Biochemist: The target is a glutaredoxin family protein from Microbacteriaceae, and the site poses a mixed chemical problem. Greasy and aromatic side chains sit close to acids and arginines, so a binder has to bury the first group without leaving the charges unpaired or facing their own kind. The binder is a nanobody, and both chains are numbered sequentially from their first residue, not by an antibody scheme.
Target sequence: MTADTGVTVEAPAITVTIFSKNDCTNCTNTEKQLDRRGVPYREINVQEDTAPREEFGGRTPFEHVVETYGRQMPVVVVNDHARIDWWAGARIDKMLDLVKQFDEVGQLIPEDQRVAR
Starting nanobody: QVKLQESGGGLVQPGESLTLSCAVSVRILSIDLMGWYRQAPGKQREMVASILDDGFAVYLDSVKGRFTVSRDNTKNTVKLQMNSLKPEDTAIYYCNALRLEGDKATRYWGQGTQVTVSS

Here is the predicted structure of the unmutated complex.
């Protein structure tokens, strides 16, 4: 809990998780577009990160994705602390909506701090 | 009700190979995810390899490059080729199937087959 020092408390950070695999053009393209537009995310490559995780109820990331979401990578999961939304595969419409969501709450990475892609 | 029957376990020396096989009682194409798990004495069961119906596979880090999972859809089997075996690979190996039907996920387990790599 942060002390109130006269600074407006920002909305909770929107979290984005991208589940990816090796040699995945759609994963790379999605990541490049989000990087260019300043959306922060964590990436979990289901072929490289194979240990069970408590956050996934003791499932590996791959098992979790297949059971919960979809099989076509990337799987992008967005938690805005009100609900969880997600999509699978290449979805330019969903990616642009996500950028707008981040922009509306002021959570985009400033342009001069973004990864060049 | 999916029945899974493992075979191919045994006692081997370090560096040797084994092939495990899992026979599936239903058409294997109706199974979304097949996998191999193992459980060593006193340890929790762990995923070793998983394979989707299209052949995409995921492996435990410590077995990458040594183990290969494959599906034979015409013979209704899943195999685990285990090369360069090490004493730490000693465990009971279980075949596992995950079937998704709408929102329902059902897991099925085989009886297990023992793999022992002498130390």
């Amino acid at each position: 809990m942060t002390a109130d020092t006269g600074v407006t408390v920002e909305a909770p950070a929107i979290t984005v998780t991208i589940f990816s695999k090796n040699d995945c053009t759609n994963c790379t393209n999605t990541e490049k577009q989000l990087d260019r537009r300043g959306v922060p995310y964590r990436e979990i490559n289901v072929q490289e990160d194979t240990a069970p995780r408590e956050e996934f109820g003791g499932r590996t990331p791959f098992e979790h994705v297949v059971e919960t979401y979809g099989r076509q990578m990337p799987v992008v999961v967005v938690n805005d602390h009100a609900r969880i939304d997600w999509w699978a595969g290449a979805r330019i419409d969903k990616m642009l909506d996500l950028v707008k969501q981040f922009d509306e709450v002021g959570q985009l990475i400033p342009e001069d701090q973004r990864v060049a892609r | 009700q999916v029945k899974l029957q493992e075979s191919g376990g045994g006692l081997v020396q370090p560096g040797e190979s084994l092939t495990l096989s899992c026979a599936v009682s239903v058409r294997i194409l109706s199974i979304d995810l097949m996998g191999w798990y193992r459980q060593a004495p006193g340890k929790q069961r762990e995923m070793v390899a998983s394979i989707l119906d299209d052949g995409f596979a995921v492996y435990l880090d410590s077995v990458k490059g040594r183990f290969t999972v494959s599906r034979d859809n015409t013979k209704n089997t899943v195999k685990l080729q285990m090369n360069s075996l090490k004493p730490e690979d000693t465990a009971i190996y279980y075949c596992n199937a995950l079937r998704l039907e709408g929102d329902k996920a059902t897991r099925y387990w085989g009886q297990g087959t023992q793999v022992t790599v002498s130390s």

Structural biologist: One caution applies throughout: the structures and the effects all come from a structure prediction model's view of the interface, and no experiment has confirmed any of them. For the starting nanobody, the model can't settle on a docked arrangement, so at first there are no trustworthy contacts to discuss.

Biochemist: Then start with D32N. D32 is in CDR1, and the swap removes a negative charge while keeping the size similar. What happens?

Structural biologist: The variant is less likely to bind, by the model, so D32 stays. Neither version docks reliably, so no contact explains the drop. The lost charge is the obvious chemical difference, but its role can't be seen here.

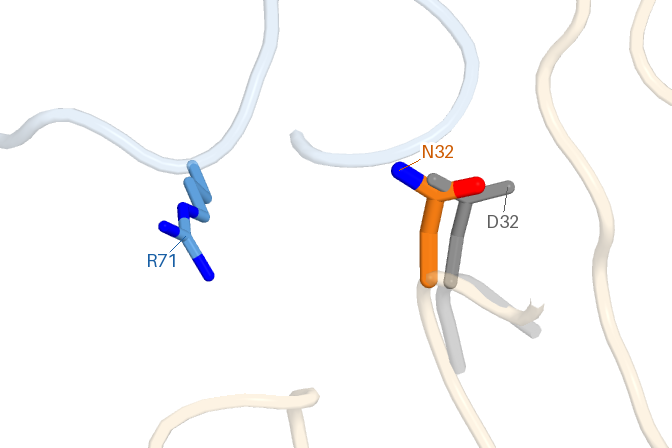
Close-up of D32N, with the old side chain in gray, the new one in orange and target residue R71 in blue. These views use one predicted model apiece and draw its polar contacts as dashes; the text follows the consensus of the predictions, so the two can differ.

Biochemist: V58A is next, in CDR2. It trims a greasy side chain to a much smaller one. Does V58 have a known partner at this stage?

Structural biologist: No, the starting design still gives no reliable contacts. The variant ranks worse, and V58 is kept. Alanine offers less greasy surface, which may matter, but without a dependable docked structure that remains a guess.

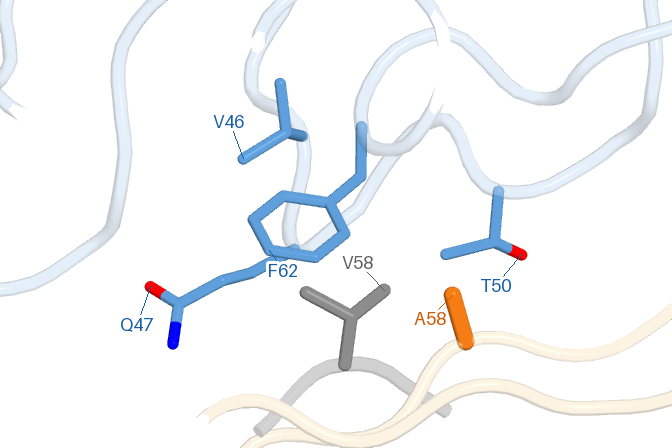
Close-up of V58A, with target residues V46, Q47, T50 and F62.

Biochemist: Now CDR3, with L100K. This replaces a greasy side chain with a long, positively charged one. L100 has no dependable contact either. How does lysine fare?

Structural biologist: Predicted affinity rises by a large margin, and L100K is carried forward. The model now commits to a docked arrangement. The K100 side chain hydrogen-bonds to the target's backbone at V66 and Y69 and lies against E67. A positive charge beside an acid is a sensible match, though with no earlier contacts to compare, that is an inference.

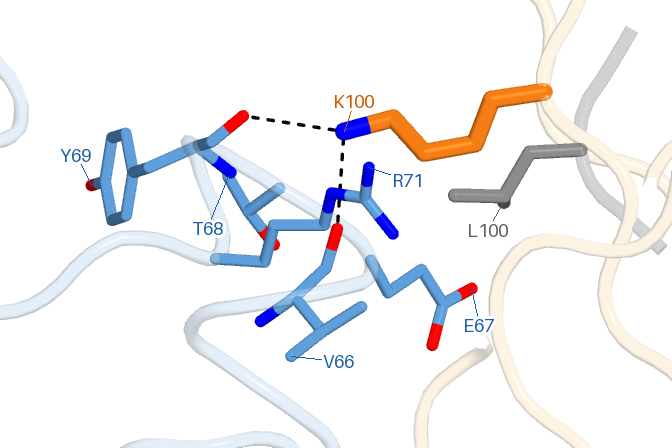
Close-up of L100K, with target residues V66, E67, T68, Y69 and R71.

Biochemist: With a docked structure in hand, consider L52F in CDR2. L52 rests against the target's F62, V66 and R71. What does an aromatic ring do there?

Structural biologist: The variant is predicted to bind far more weakly, so L52 stays. The model loses its confident docking altogether, leaving no new contacts to read. Phenylalanine is bulkier than leucine, so a poor fit in this greasy spot is a plausible cause.

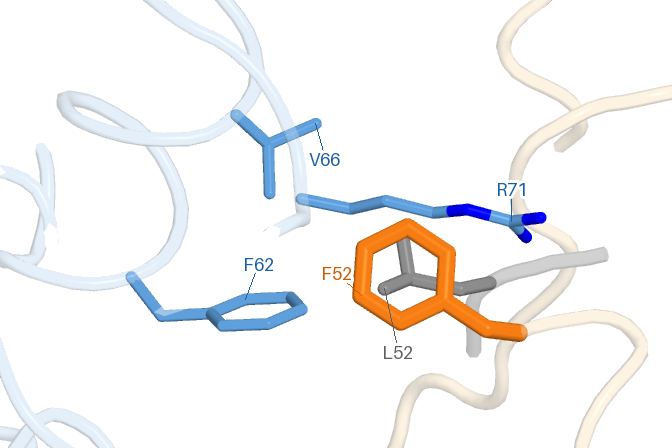
Close-up of L52F, with target residues F62, V66 and R71.

Biochemist: L29I, in CDR1, only changes the branching of a greasy side chain. L29 has no lasting contact with the target. Does the swap register?

Structural biologist: It ranks level with the best design so far, and L29 is retained. I29 has no steady contact either. A salt bridge between the binder's D32 and the target's R71 does appear in this variant, but without a predicted gain. A near-neutral result suits a position that doesn't touch the target.

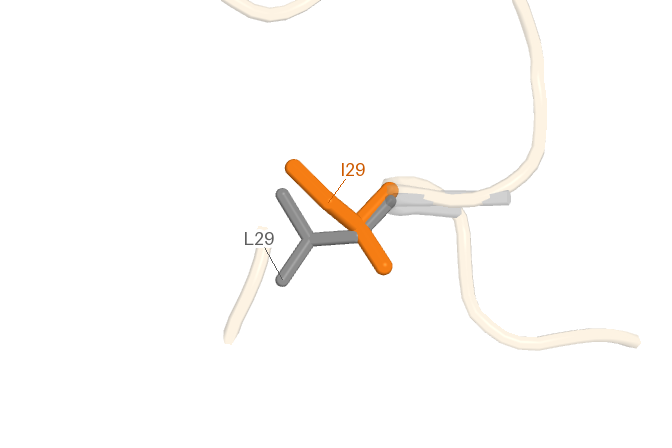
Close-up of L29I, where no target residue is close enough to be drawn.

Biochemist: Back to CDR3 for L98S. L98 lies against E67, and serine is both smaller and polar. What is the effect?

Structural biologist: The variant is much more likely to bind, by the model, and L98S joins L100K in the best design so far. S98 still touches E67 and now hydrogen-bonds to it. Elsewhere, D32 pairs with R71, M47 trades E63 for T50, R107 comes to rest on E67, and K100 gives up its hydrogen bond to the V66 backbone. A small polar group probably suits an acid better than a greasy one does.

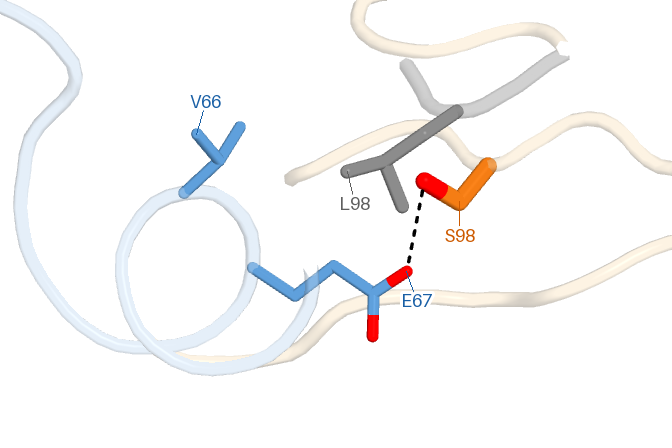
Close-up of L98S, with target residues V66 and E67.

Biochemist: R107Y is also in CDR3. R107 forms salt bridges with E63 and E67 and lies along R59 and E67, but its charge is also close to that of R59. What does an uncharged aromatic do instead?

Structural biologist: Predicted affinity is essentially unchanged, so R107 remains for now. Y107 still touches R59 and E67 and hydrogen-bonds to E67. L33 gains contact with E67 and N96 a hydrogen bond to R59, while K100 loses its bond to the Y69 backbone. Losing both the salt bridges and the clash with R59 may roughly cancel out.

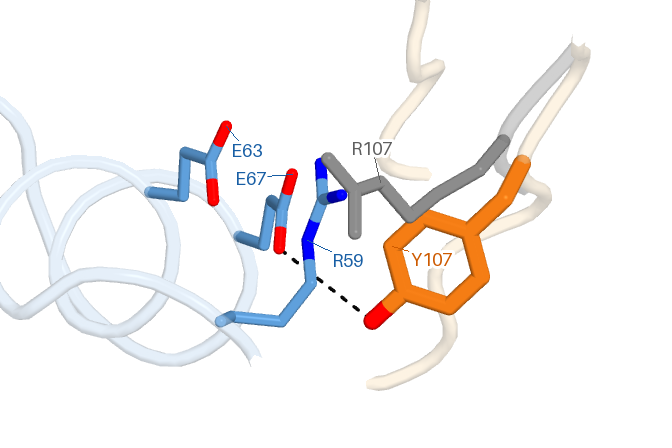
Close-up of R107Y, with target residues R59, E63 and E67.

Biochemist: K100V tests the lysine that was brought in earlier. K100 now lies against E67 and hydrogen-bonds to the Y69 backbone. What if a short, greasy side chain takes its place?

Structural biologist: The variant ranks about the same, and K100 is kept. V100 still touches E67 but can't make the side-chain hydrogen bond, and R107 no longer rests on E67. So lysine's charge doesn't look essential in this background, even though replacing leucine with lysine came with a large predicted gain.

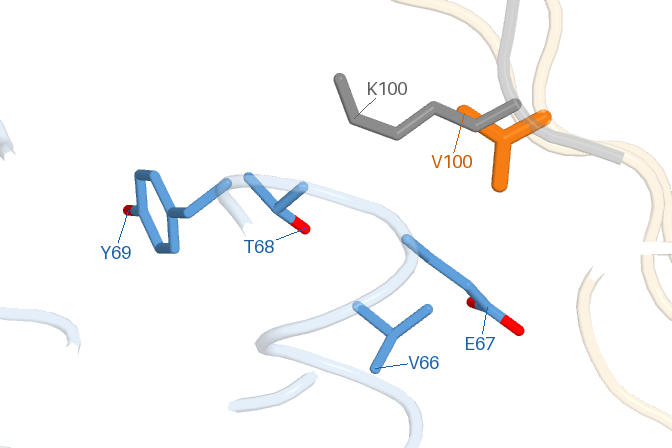
Close-up of K100V, with target residues V66, E67, T68 and Y69.

Biochemist: S98T keeps the hydroxyl and adds a methyl group. S98 is hydrogen-bonded to E67 and in contact with it. Is the extra bulk tolerated?

Structural biologist: The swap is expected to reduce affinity, so S98 stays. T98 still touches E67, but the hydrogen bond is gone. M47 loses T50 and R107 loses E67, while K100 regains a bond to the V66 backbone. The added methyl probably disturbs a snug polar contact.

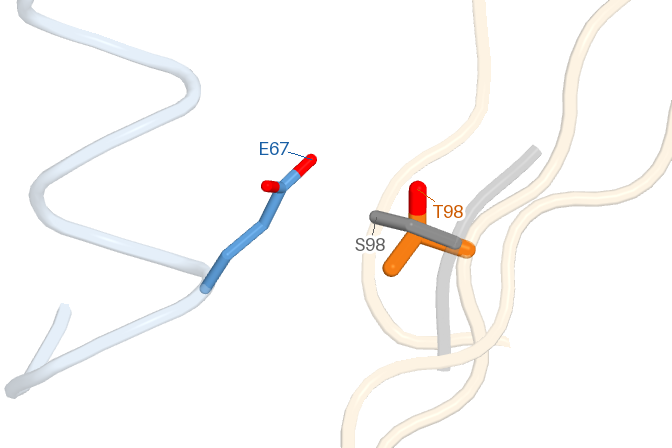
Close-up of S98T, with target residue E67.

Biochemist: Position 107 again, this time R107I. The arginine still has its salt bridges to E63 and E67 and its uneasy closeness to R59. Isoleucine gives up charge and polarity together.

Structural biologist: The variant is predicted to bind more tightly, and R107I is carried forward with L100K and L98S. I107 touches only R59. L33 now reaches E67 and N96 hydrogen-bonds to R59, while K64 and K100 lose hydrogen bonds to the backbone of Q47 and Y69. Relief from the like charge may help, but R107Y offered that too without a gain, so the contacts don't fully explain isoleucine's advantage.

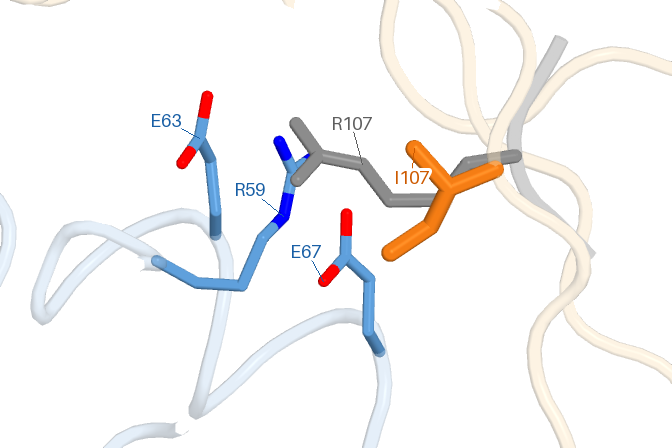
Close-up of R107I, with target residues R59, E63 and E67.

Biochemist: S98D puts a negative charge where S98 hydrogen-bonds to E67. How does the model rank it?

Structural biologist: Far worse, so S98 is retained. Confidence in the docking disappears, and no new contacts can be trusted. The likely reason is repulsion: aspartate would bring a second negative charge up to the acid that serine was bonding.

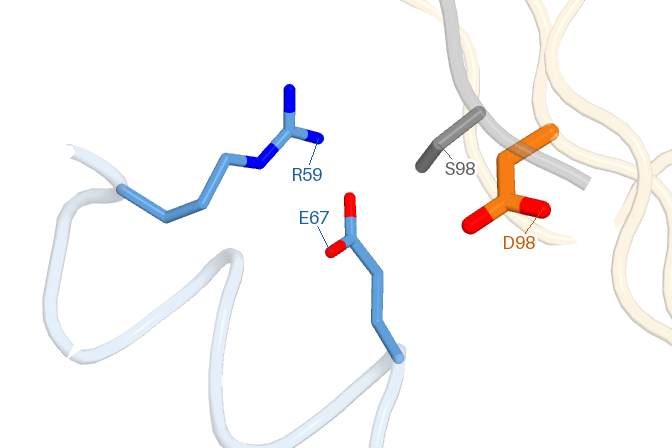
Close-up of S98D, with target residues R59 and E67.

Biochemist: D32E keeps the charge but lengthens the side chain. D32 has its salt bridge with R71. Does the extra reach change anything?

Structural biologist: There is no real change in predicted affinity, and D32 stays. E32 keeps the salt bridge and also touches V66. K100 regains its bond to the Y69 backbone but leaves T68. With the acid still paired to the arginine, a similar ranking makes sense.

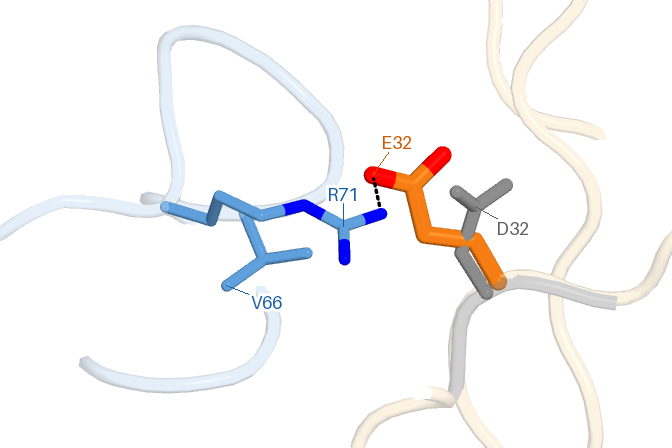
Close-up of D32E, with target residues V66 and R71.

Biochemist: V58Y returns to CDR2, where V58 nestles against Q47 and F62. Could a large aromatic side chain make more of that surface?

Structural biologist: The model expects much weaker binding, and V58 is kept. Y58 holds on to F62 but loses Q47, and neighbouring S50 loses F62 as well. D32 picks up extra contact with R71. Tyrosine is probably too big for the space that valine fills.

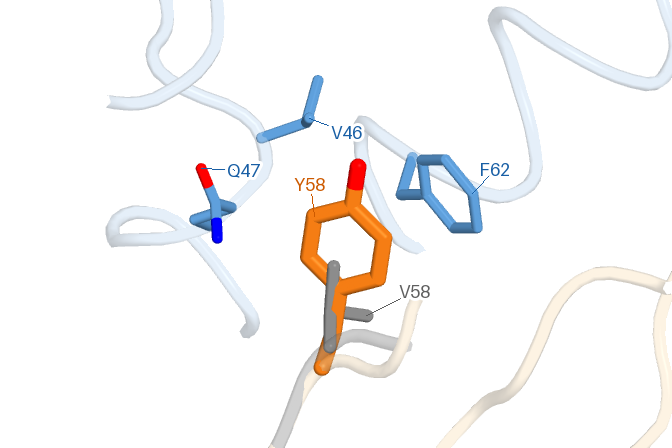
Close-up of V58Y, with target residues V46, Q47 and F62.

Biochemist: I107E offers R59 an opposite charge in place of the greasy contact I107 makes with it. What comes of that?

Structural biologist: The variant ranks far worse, so I107 remains. E107 does form the salt bridge with R59, yet its charge also sits close to E67. Y37 gains a hydrogen bond to R59 and K64 one to the Q47 backbone, while K100 loses T68. Repulsion from E67 probably outweighs the new pairing.

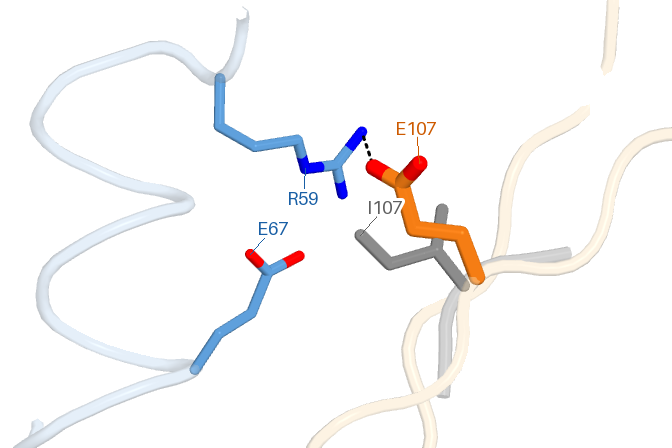
Close-up of I107E, with target residues R59 and E67.

Biochemist: L33R is a CDR1 swap. L33 touches F62, E63, V66 and E67, a mix of greasy and acidic neighbours. Does a positive charge serve them?

Structural biologist: It is much less likely to bind, by the model, and L33 stays. R33 forms a salt bridge with E67 and touches E63, but gives up F62 and V66 and sits near the like charge of R59. D32, N96 and S98 lose their bonds to R71, R59 and E67, while K64 and K100 gain bonds to the backbone of Q47 and Y69. One new salt bridge seems a poor trade for that greasy contact.

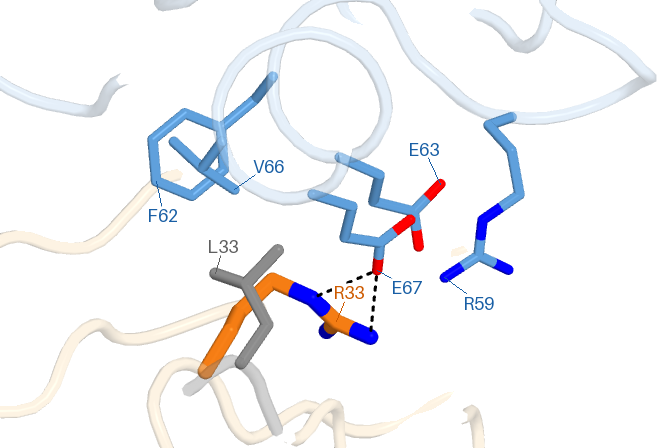
Close-up of L33R, with target residues R59, F62, E63, V66 and E67.

Biochemist: L33Y is a gentler change at the same place, since tyrosine is partly greasy and can also hydrogen-bond. How does it compare with leucine's four contacts?

Structural biologist: It ranks worse, though not drastically, and L33 is kept. Y33 hydrogen-bonds to R59 and E67 and still touches F62, but loses E63 and V66. F56 and V58 now touch V46, and the backbone of A57 bonds to Q47. Against that, M47 leaves T50, and N96 and S98 lose their hydrogen bonds to R59 and E67. Tyrosine's bulk and polarity probably suit this spot less well than leucine.

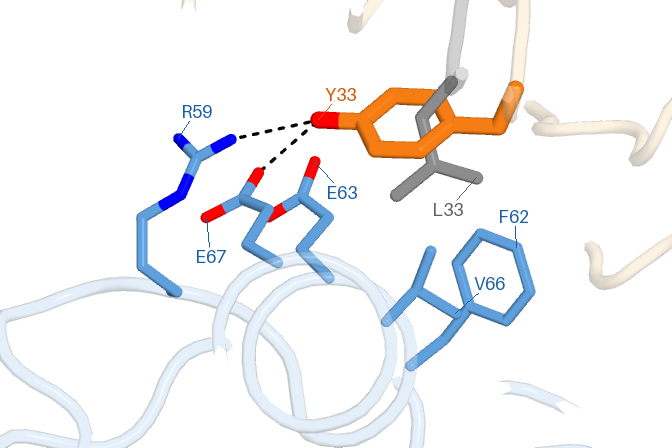
Close-up of L33Y, with target residues R59, F62, E63, V66 and E67.

Biochemist: I107V is a small trim at the position that touches R59. Is the lost methylene missed?

Structural biologist: Hardly, as the variant ranks on a par with the best design so far, and I107 stays. V107 keeps the contact with R59, and nothing else shifts. Two similar branched, greasy side chains seem interchangeable here.

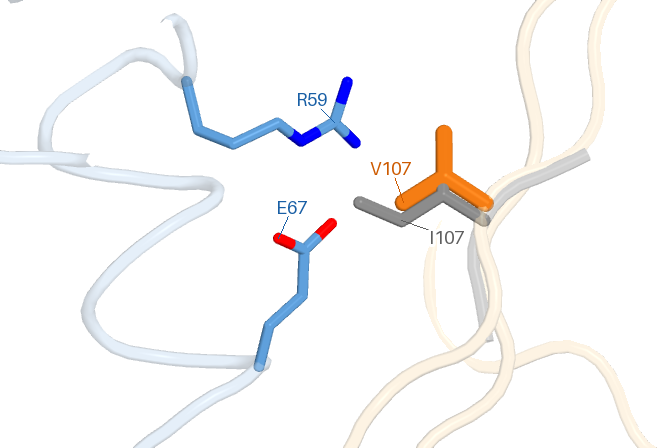
Close-up of I107V, with target residues R59 and E67.

Biochemist: S98L restores the starting residue at 98, but in the improved background. S98 is still bonded to E67. Does leucine do any better now?

Structural biologist: Predicted affinity falls sharply, so S98 is retained. L98 touches E67 without a hydrogen bond. D32 loses R71, L33 loses E67 and N96 loses R59, although K64 and K100 gain bonds to the target's backbone. This agrees with the earlier gain from L98S: a greasy side chain appears poorly matched to the acid.

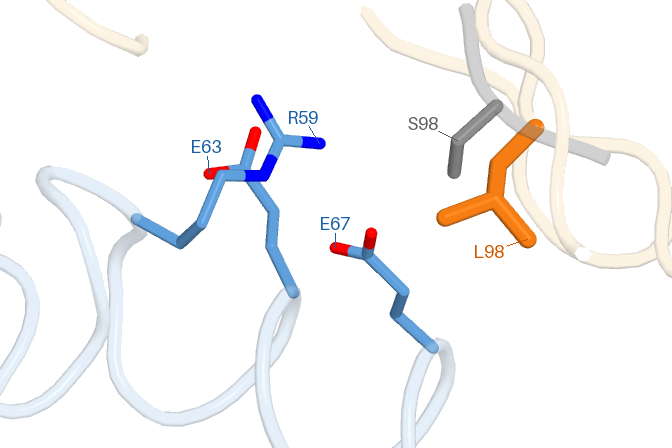
Close-up of S98L, with target residues R59, E63 and E67.

Biochemist: V58S keeps position 58 small but makes it polar. V58 still rests on Q47 and F62. What does the model say?

Structural biologist: It ranks the variant far worse, and V58 stays. The confident docking is lost, so there are no new contacts to compare. Serine is smaller and less greasy than valine, which probably leaves F62 poorly covered.

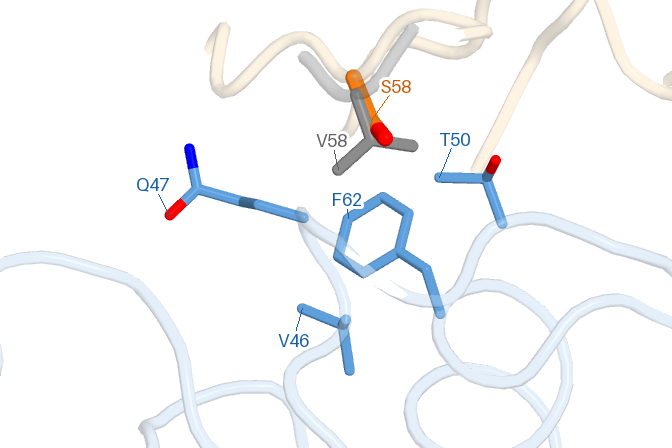
Close-up of V58S, laid onto the earlier design's pose, with target residues V46, Q47, T50 and F62.

Biochemist: So which design stands at the end?

Structural biologist: The starting nanobody with L100K + L98S + R107I. It ranks far better than the start, and its predicted interface is confident.
Final nanobody: QVKLQESGGGLVQPGESLTLSCAVSVRILSIDLMGWYRQAPGKQREMVASILDDGFAVYLDSVKGRFTVSRDNTKNTVKLQMNSLKPEDTAIYYCNASRKEGDKATIYWGQGTQVTVSS

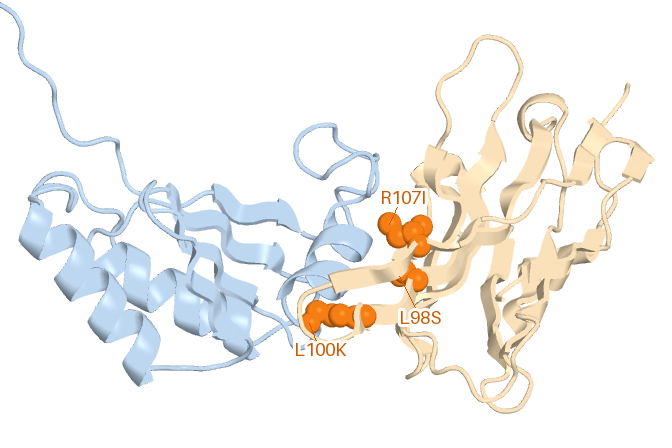
The whole final complex, with the target in pale blue, the binder in pale orange and the side chains that differ from the start as orange spheres.

Biochemist: What does this target want from a binder?

Structural biologist: The predictions favor a greasy core with well-placed polar contacts around it. L33, L52 and V58 cover F62, V66 and their neighbours. Leucine outranks arginine and tyrosine at 33, and phenylalanine at 52. Position 58 favors a medium-sized greasy side chain: tyrosine, serine and alanine all rank lower, though alanine was judged before any reliable docking existed.

Biochemist: And the charged residues?

Structural biologist: Position 98, facing E67, favors a small, uncharged side chain that can hydrogen-bond. Serine does this, while threonine, leucine and aspartate all fall short. At 32, an acid suits R71, and aspartate and glutamate rank alike. The loss with asparagine fits, but it too predates a reliable structure. Position 107, beside R59, favors isoleucine or valine over arginine, tyrosine or glutamate, for reasons only partly clear. At 100, lysine far outranks leucine in the starting design, yet valine later matches lysine, so a positive charge there looks useful but not required.

Biochemist: What should a designer avoid?

Structural biologist: Extra negative charge near E67, bulky rings at 52 and 58, and the assumption that a new salt bridge pays for itself. Both L33R and I107E gain one and still rank far worse. The predictions favor fitting the greasy surface first, then adding polar contacts that leave it intact.